Minibinder mutations against a PadR N-terminal domain-containing protein

The starting design was a helical minibinder of 75 residues, modelled with its last helix lying across the target, a transcription regulator PadR N-terminal domain-containing protein. All structures and binding outcomes here came from computation, and none from experiment.

Target sequence: MSVSHTLLALLEPGPRHGYDLKRAYDEQFGQDRPLAYGQVYSTLSRLLRNGMVEVAGVESGDGPERKRYTITDSGVTDVETWLGTPESPEPYLQNTLYTKVVLALLSGRSANAVLDAQRSEHLKVMRELTKRKINGDLADQLICDHALFHLEADLRWLELTAARLDELAKVVR

Starting design: MKELIEALEKLAESFNDEEFKEILQNFLEKFKEENGDSDNPDDLINALNKLAEKIDPKFPEQIGSVFMFIMDYLQ

The two are predicted to dock like this:
Amino acid sequence: MSVSHTLLALLEPGPRHGYDLKRAYDEQFGQDRPLAYGQVYSTLSRLLRNGMVEVAGVESGDGPERKRYTITDSGVTDVETWLGTPESPEPYLQNTLYTKVVLALLSGRSANAVLDAQRSEHLKVMRELTKRKINGDLADQLICDHALFHLEADLRWLELTAARLDELAKVVR
Amino acid sequence: MKELIEALEKLAESFNDEEFKEILQNFLEKFKEENGDSDNPDDLINALNKLAEKIDPKFPEQIGSVFMFIMDYLQ
Repeated sequence: MSVSHTLLALLEPGPRHGYDLKRAYDEQFGQDRPLAYGQVYSTLSRLLRNGMVEVAGVESGDGPERKRYTITDSGVTDVETWLGTPESPEPYLQNTLYTKVVLALLSGRSANAVLDAQRSEHLKVMRELTKRKINGDLADQLICDHALFHLEADLRWLELTAARLDELAKVVR
Repeated sequence: MKELIEALEKLAESFNDEEFKEILQNFLEKFKEENGDSDNPDDLINALNKLAEKIDPKFPEQIGSVFMFIMDYLQ
């Protein structure tokens, strides 16, 4: 899961203090494993350096100034590119795919487009594995079948999720 | 590391909330006792993460300011 893109996307509704951003993350994605404070601020520091985030306002507070962070146009483009780029079919893919679907729904982008792009990438890899399987010995066949079964499970999940997007949108708001 | 700790000690004095100021000063003193030979900023960040979790939800803005000060210092 990309903490960087997730925090960036959570800034799209408007400027936030870092703690408010942590809370938003934890509400959607951190119920079992809250995002560490240091990770929030190290990520914000990097996003500022890269021009993906900027300081929108400074408020008086106790001690150092309280900064509100906002996403830049470059940051919005980066989030859009990330959402539209399918992930390599690897273990733990579901965490990233679920995150992308939720963030698309929350931002008013097409979650169907995210799922469709991912399905196409899965099918591409499955075609490559099928070619290797057909031309391979028993060891190749077993290795390819193991991978193909996992990709089939991912496809079933993608189809289920696509069919239930309206329901999901109601619970993530 | 010694310079970062000294900067944080000065920062601690800028806080108006006496409870948070004491918490941070005690943290820095304890960190120096337990990690005085450390040159790795990750030791400080990890220790501060534990403090933040312990005092949560108190002082969210103050603890965030300390983290951001550290990140700015290291960059």

Helix 4 of the binder supplied most of the interface. Its I63, F67, M68 and M71 covered a helical patch of the target formed by Y37, G38, Y41, S42 and S45, while its E61 and D72 made salt bridges with the target's strand residues R66 and K67. From helix 3, N49 and A52 reached the target's G38 and Y37. The binder's L11 and loop residues F15 to D17 met a target loop running from D62 to P64. Each round tested a mutation on the best design so far.

Round 1 tested N49W, which was predicted to be severely damaging. In binder helix 3, the asparagine had formed a hydrogen bond to the backbone of the target's G38. With tryptophan, the complex could not be modelled reliably, so its contacts were unknown. A large ring plausibly did not fit where a small amide had approached the target's main chain.

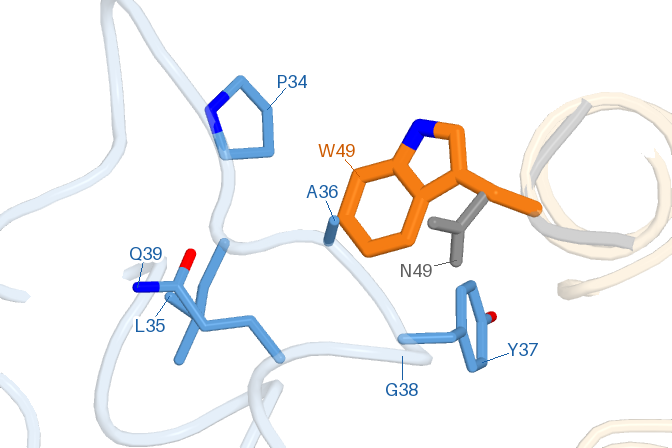
N49W, laid onto the earlier design's pose near target residues P34 to Q39, with the old side chain gray, the new one orange and the target's residues blue. The close-ups each come from a single predicted structure, whose polar contacts are dashed; the text counts only contacts that most of the models share.

In round 2, M68F in helix 4 was predicted to be damaging. Methionine had rested against the target's Y41 and S45, whereas phenylalanine lay against K67 and Y69. The rigid ring may have been a poor match here, giving up the helical patch without offering hydrogen bonds to its new neighbours.

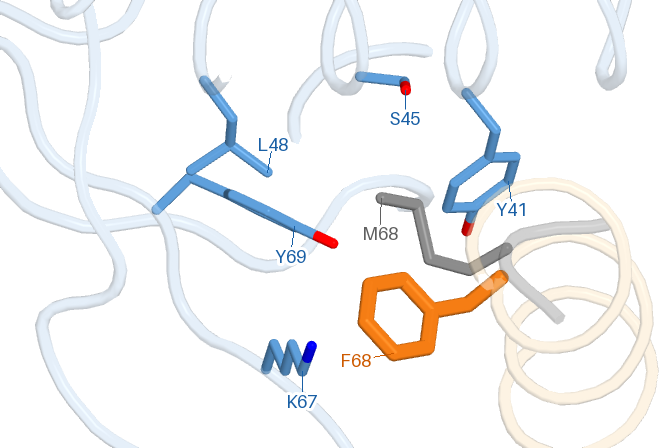
M68F with target residues Y41, S45, L48, K67 and Y69.

M71Y, in round 3, was predicted to be tolerated, with no real gain. Like methionine, tyrosine at this helix 4 position touched the target's Y41 and S42, and it replaced packing against G38 with a hydrogen bond to that residue's backbone. The site apparently had room for a ring, but the starting design stayed in place.

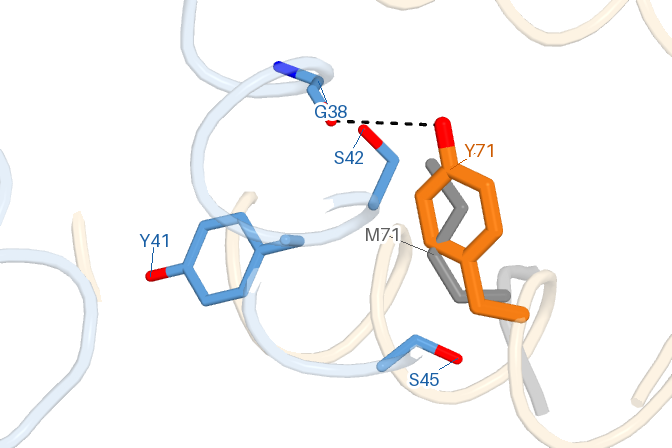
M71Y with target residues G38, Y41, S42 and S45.

Round 4 brought Q75N, and the prediction was neutral. Both amides, at the binder's C-terminus, only grazed the target's R49, which suggested a peripheral position. Elsewhere, binder D56 lost its hydrogen bond to target Y19 and binder M71 lost touch with G38, at no evident cost.

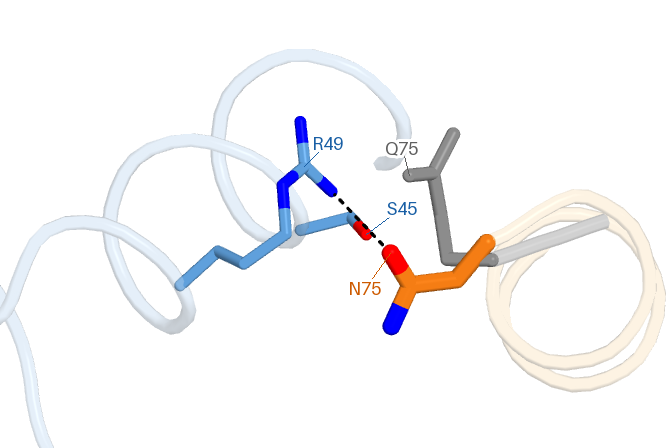
Q75N with target residues S45 and R49.

For round 5, S65T in helix 4 was predicted to be tolerated. Threonine sat against the target's P64 as serine had. The binder's loop contacts shifted: S14 reached P64, F15 left D62 and G63, and N16 touched D62 without its former backbone hydrogen bond. Binder M68 also reached target Y69. These changes seemed to balance, and serine was kept.

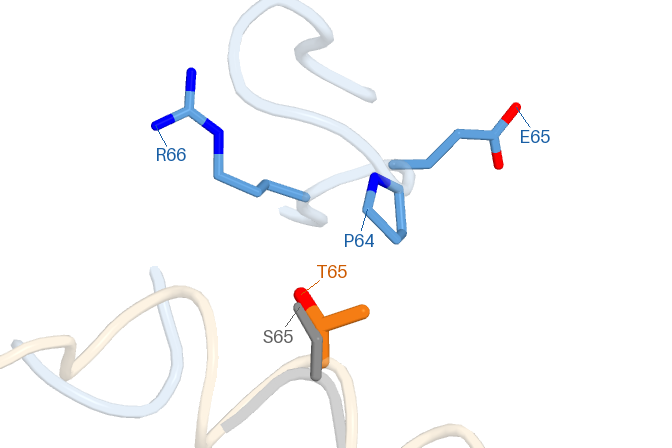
S65T with target residues P64, E65 and R66.

Round 6 tried S65D, predicted to make little difference. Aspartate kept the contact with target P64 and added packing and a salt bridge with R66. Binder E61 reached target Y19, but binder P60 left it, and binder D56 lost its hydrogen bonds to Y19 and Y37. Those losses may have offset the new charge pair, and the mutation was not retained.

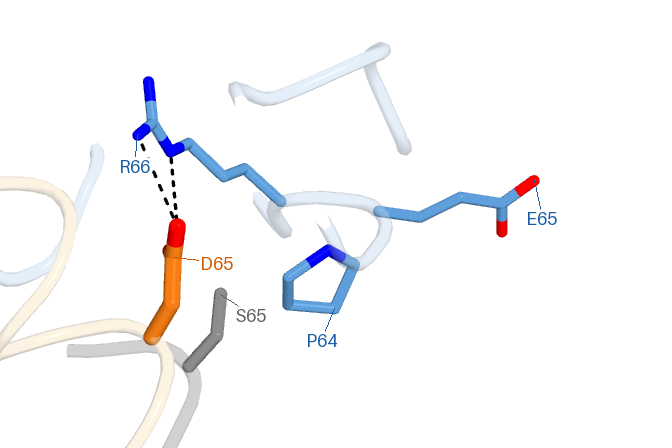
S65D with target residues P64, E65 and R66.

In round 7, E61K was predicted to be advantageous. Glutamate in helix 4 had formed a salt bridge with the target's R66, whereas lysine lay against both R66 and Y19. Binder M68 gained contact with target R66 and K67, and binder D17 no longer sat close to the like-charged target D62, although binder D56 and P60 lost their links to Y19. Replacing a salt bridge with a positive residue beside arginine would normally look unfavourable, so the benefit may have come from lysine's long chain and the resettled interface. E61K became the best design so far.

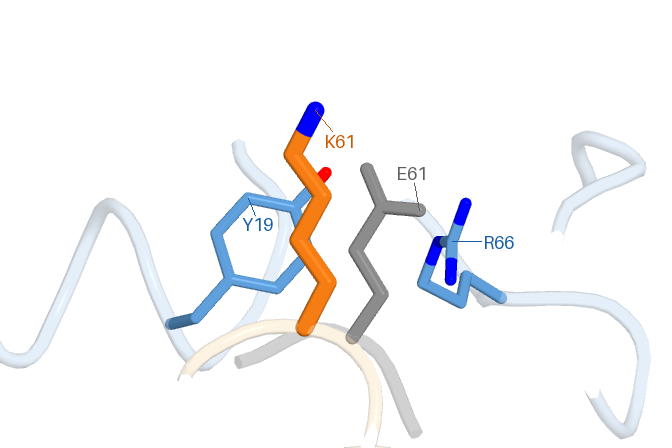
E61K with target residues Y19 and R66.

Round 8 added M68E, which was predicted to be advantageous. In the E61K design, methionine had touched the target's Y41, P64, R66 and K67. Glutamate packed against Y41, K67 and Y69, and formed hydrogen bonds to Y69 and the backbone of K67. Phenylalanine had also reached K67 and Y69 in round 2, so the gain probably reflected polar bonding to this strand more than simple proximity. E61K+M68E was carried forward.

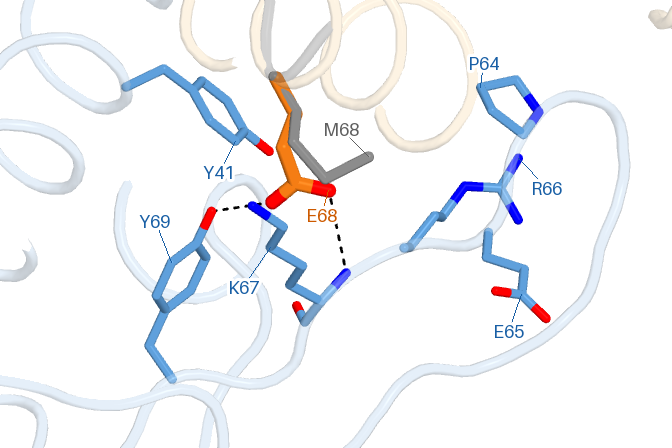
M68E with target residues Y41, P64 to K67 and Y69.

I45M, tested in round 9, was predicted to be tolerated without improving the design. Isoleucine in binder helix 3 had only brushed the target's G38, while methionine made fuller contact with it, and binder M71 reached target S45. The extra packing apparently counted for little, so isoleucine stayed.

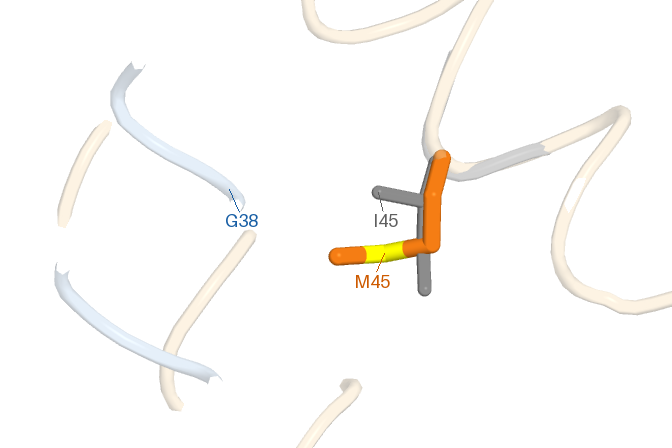
I45M with target residue G38.

In round 10, the prediction for K61M was that it would be damaging. Methionine still lay against the target's Y19 and R66, but the hydrogen bond that the backbone of K61 made to R66 in the best design so far was gone. Binder M71 gained contact with target S45. A long, nonpolar chain was evidently not enough, and lysine's charged tip or its effect on backbone placement may have mattered.

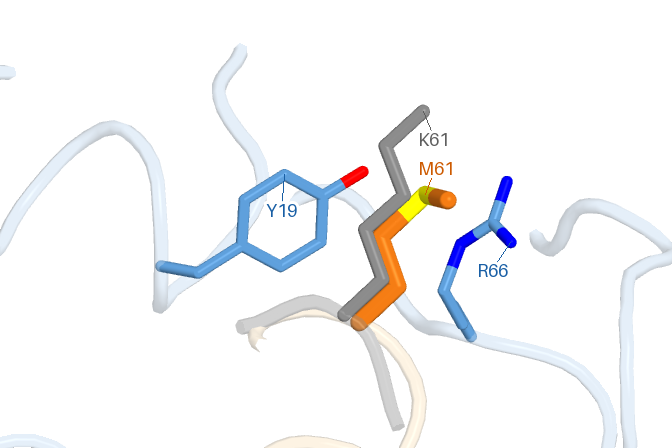
K61M with target residues Y19 and R66.

Round 11 examined S65N, predicted to be damaging. Where serine had simply touched the target's P64, asparagine also packed against R66 and formed hydrogen bonds to the backbone of D62 and P64. Binder K61 lost its backbone bond to R66. The contacts did not clearly explain why asparagine fared worse when threonine and the similarly sized aspartate had been tolerated, though those were tested on the starting design.

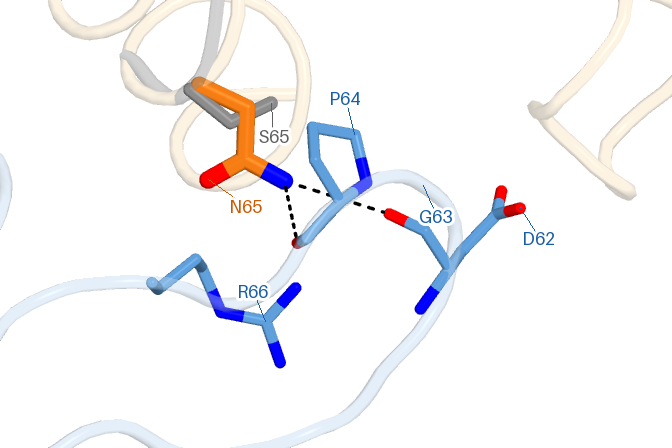
S65N with target residues D62, G63, P64 and R66.

With F15H, round 12 gave a change predicted to be damaging. Phenylalanine in the binder's loop had covered the target's D62, G63 and P64, but histidine reached only P64. Binder N16 and D17 lost their backbone hydrogen bonds to D62, and K61 lost its bond to R66. New contacts from binder K61 (a salt bridge to D62), S65 (a hydrogen bond to the backbone of E65) and M71 (packing against S45) did not compensate. The larger, more hydrophobic ring probably helped hold the two loops together.

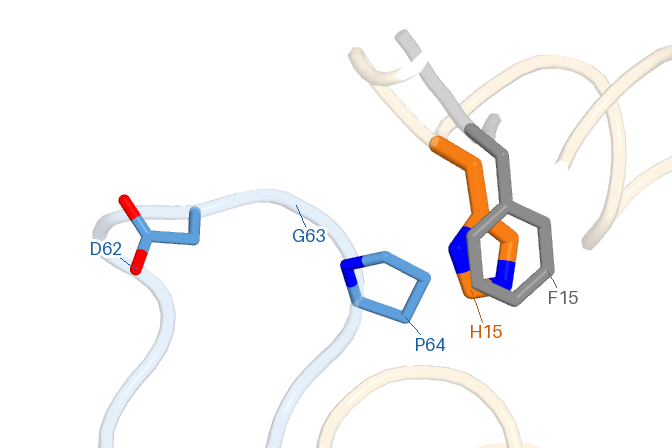
F15H with target residues D62, G63 and P64.

Round 13 tested I63K, and it was predicted to be highly damaging. Isoleucine in helix 4 had packed against the target's Y37, and the lysine variant yielded no trustworthy model of the complex. A charge in this hydrophobic spot may have disrupted the interface, the binder's own packing, or both.

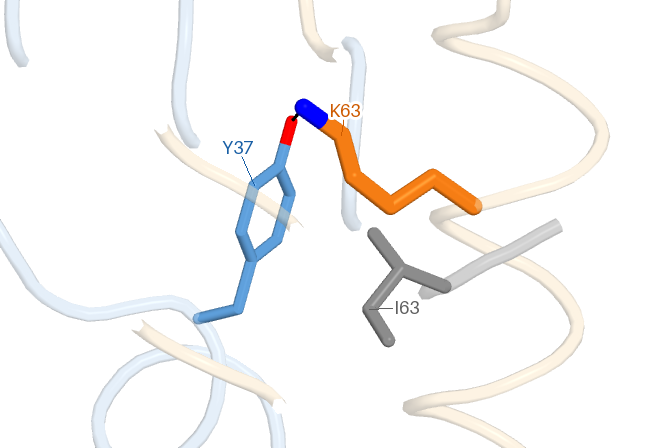
I63K with target residue Y37.

In round 14, P60S was predicted to be neutral. In the best design so far, this helix 4 proline was only in marginal contact with the target's Y19 and Y37, and the same held for serine. Binder M71 regained target G38, while binder K61 lost its backbone bond to R66, suggesting that this bond alone was not decisive. Proline was kept.

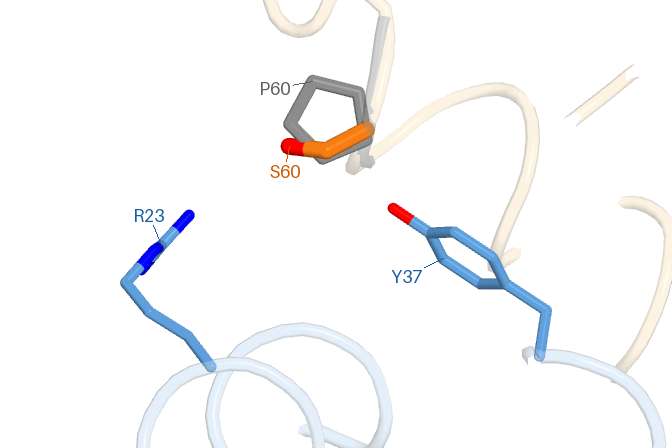
P60S with target residues R23 and Y37.

E68Q, in round 15, was predicted to be tolerated, performing about as well as glutamate. Glutamine kept the packing against target Y41 and K67 and the hydrogen bond to the K67 backbone, and traded Y69 for a bond to the backbone of E65. Binder S65 reached target R66, while binder K61 lost its backbone bond to R66 and sat near its like charge. Hydrogen bonding therefore seemed more important than negative charge at position 68. Glutamate was retained.

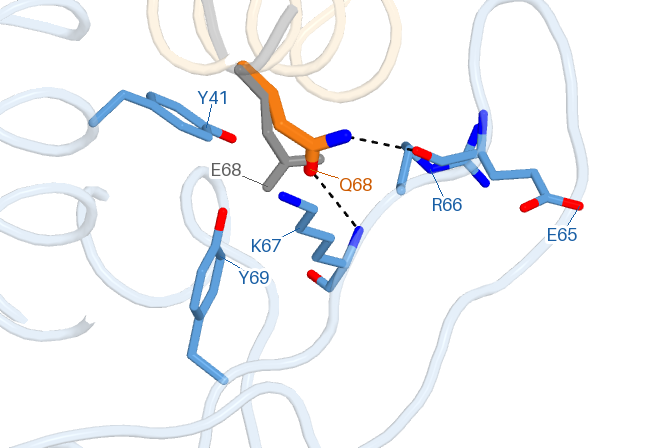
E68Q with target residues Y41, E65, R66, K67 and Y69.

The best design overall was E61K+M68E. It was predicted to bind far better than the starting design, and its interface was modelled with confidence.

Final design: MKELIEALEKLAESFNDEEFKEILQNFLEKFKEENGDSDNPDDLINALNKLAEKIDPKFPKQIGSVFEFIMDYLQ

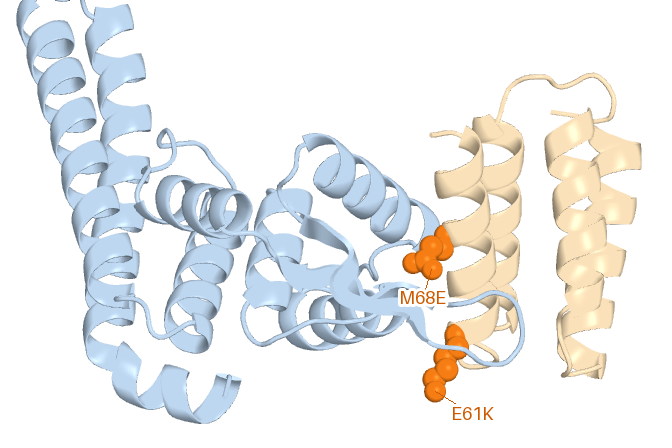
The whole final complex, with the target pale blue, the binder pale orange and the side chains that differ from the start as orange spheres.

For this target, the predictions favored hydrophobic cover of Y37 and Y41, combined with polar bonding to the strand around K67 and Y69. On the binder, that meant isoleucine at 63, lysine at 61 against target Y19 and R66, and glutamate or glutamine at 68. They also favored keeping phenylalanine at 15 against the target's D62 to P64 loop, and the small amide of asparagine at 49 beside target G38. Binder L11, N16, D17, A52, Q62, F67 and D72 contributed to the modelled interface but were never mutated.

Binder positions 45, 60, 71 and 75 accepted the substitutions tried, and 65 accepted threonine or aspartate on the starting design. The predictions argued most strongly against tryptophan at 49 and lysine at 63, and also against phenylalanine at 68, methionine at 61, asparagine at 65 and histidine at 15. An added hydrogen bond or salt bridge did not by itself improve predicted binding, so each was best judged alongside what the rest of the interface gave up.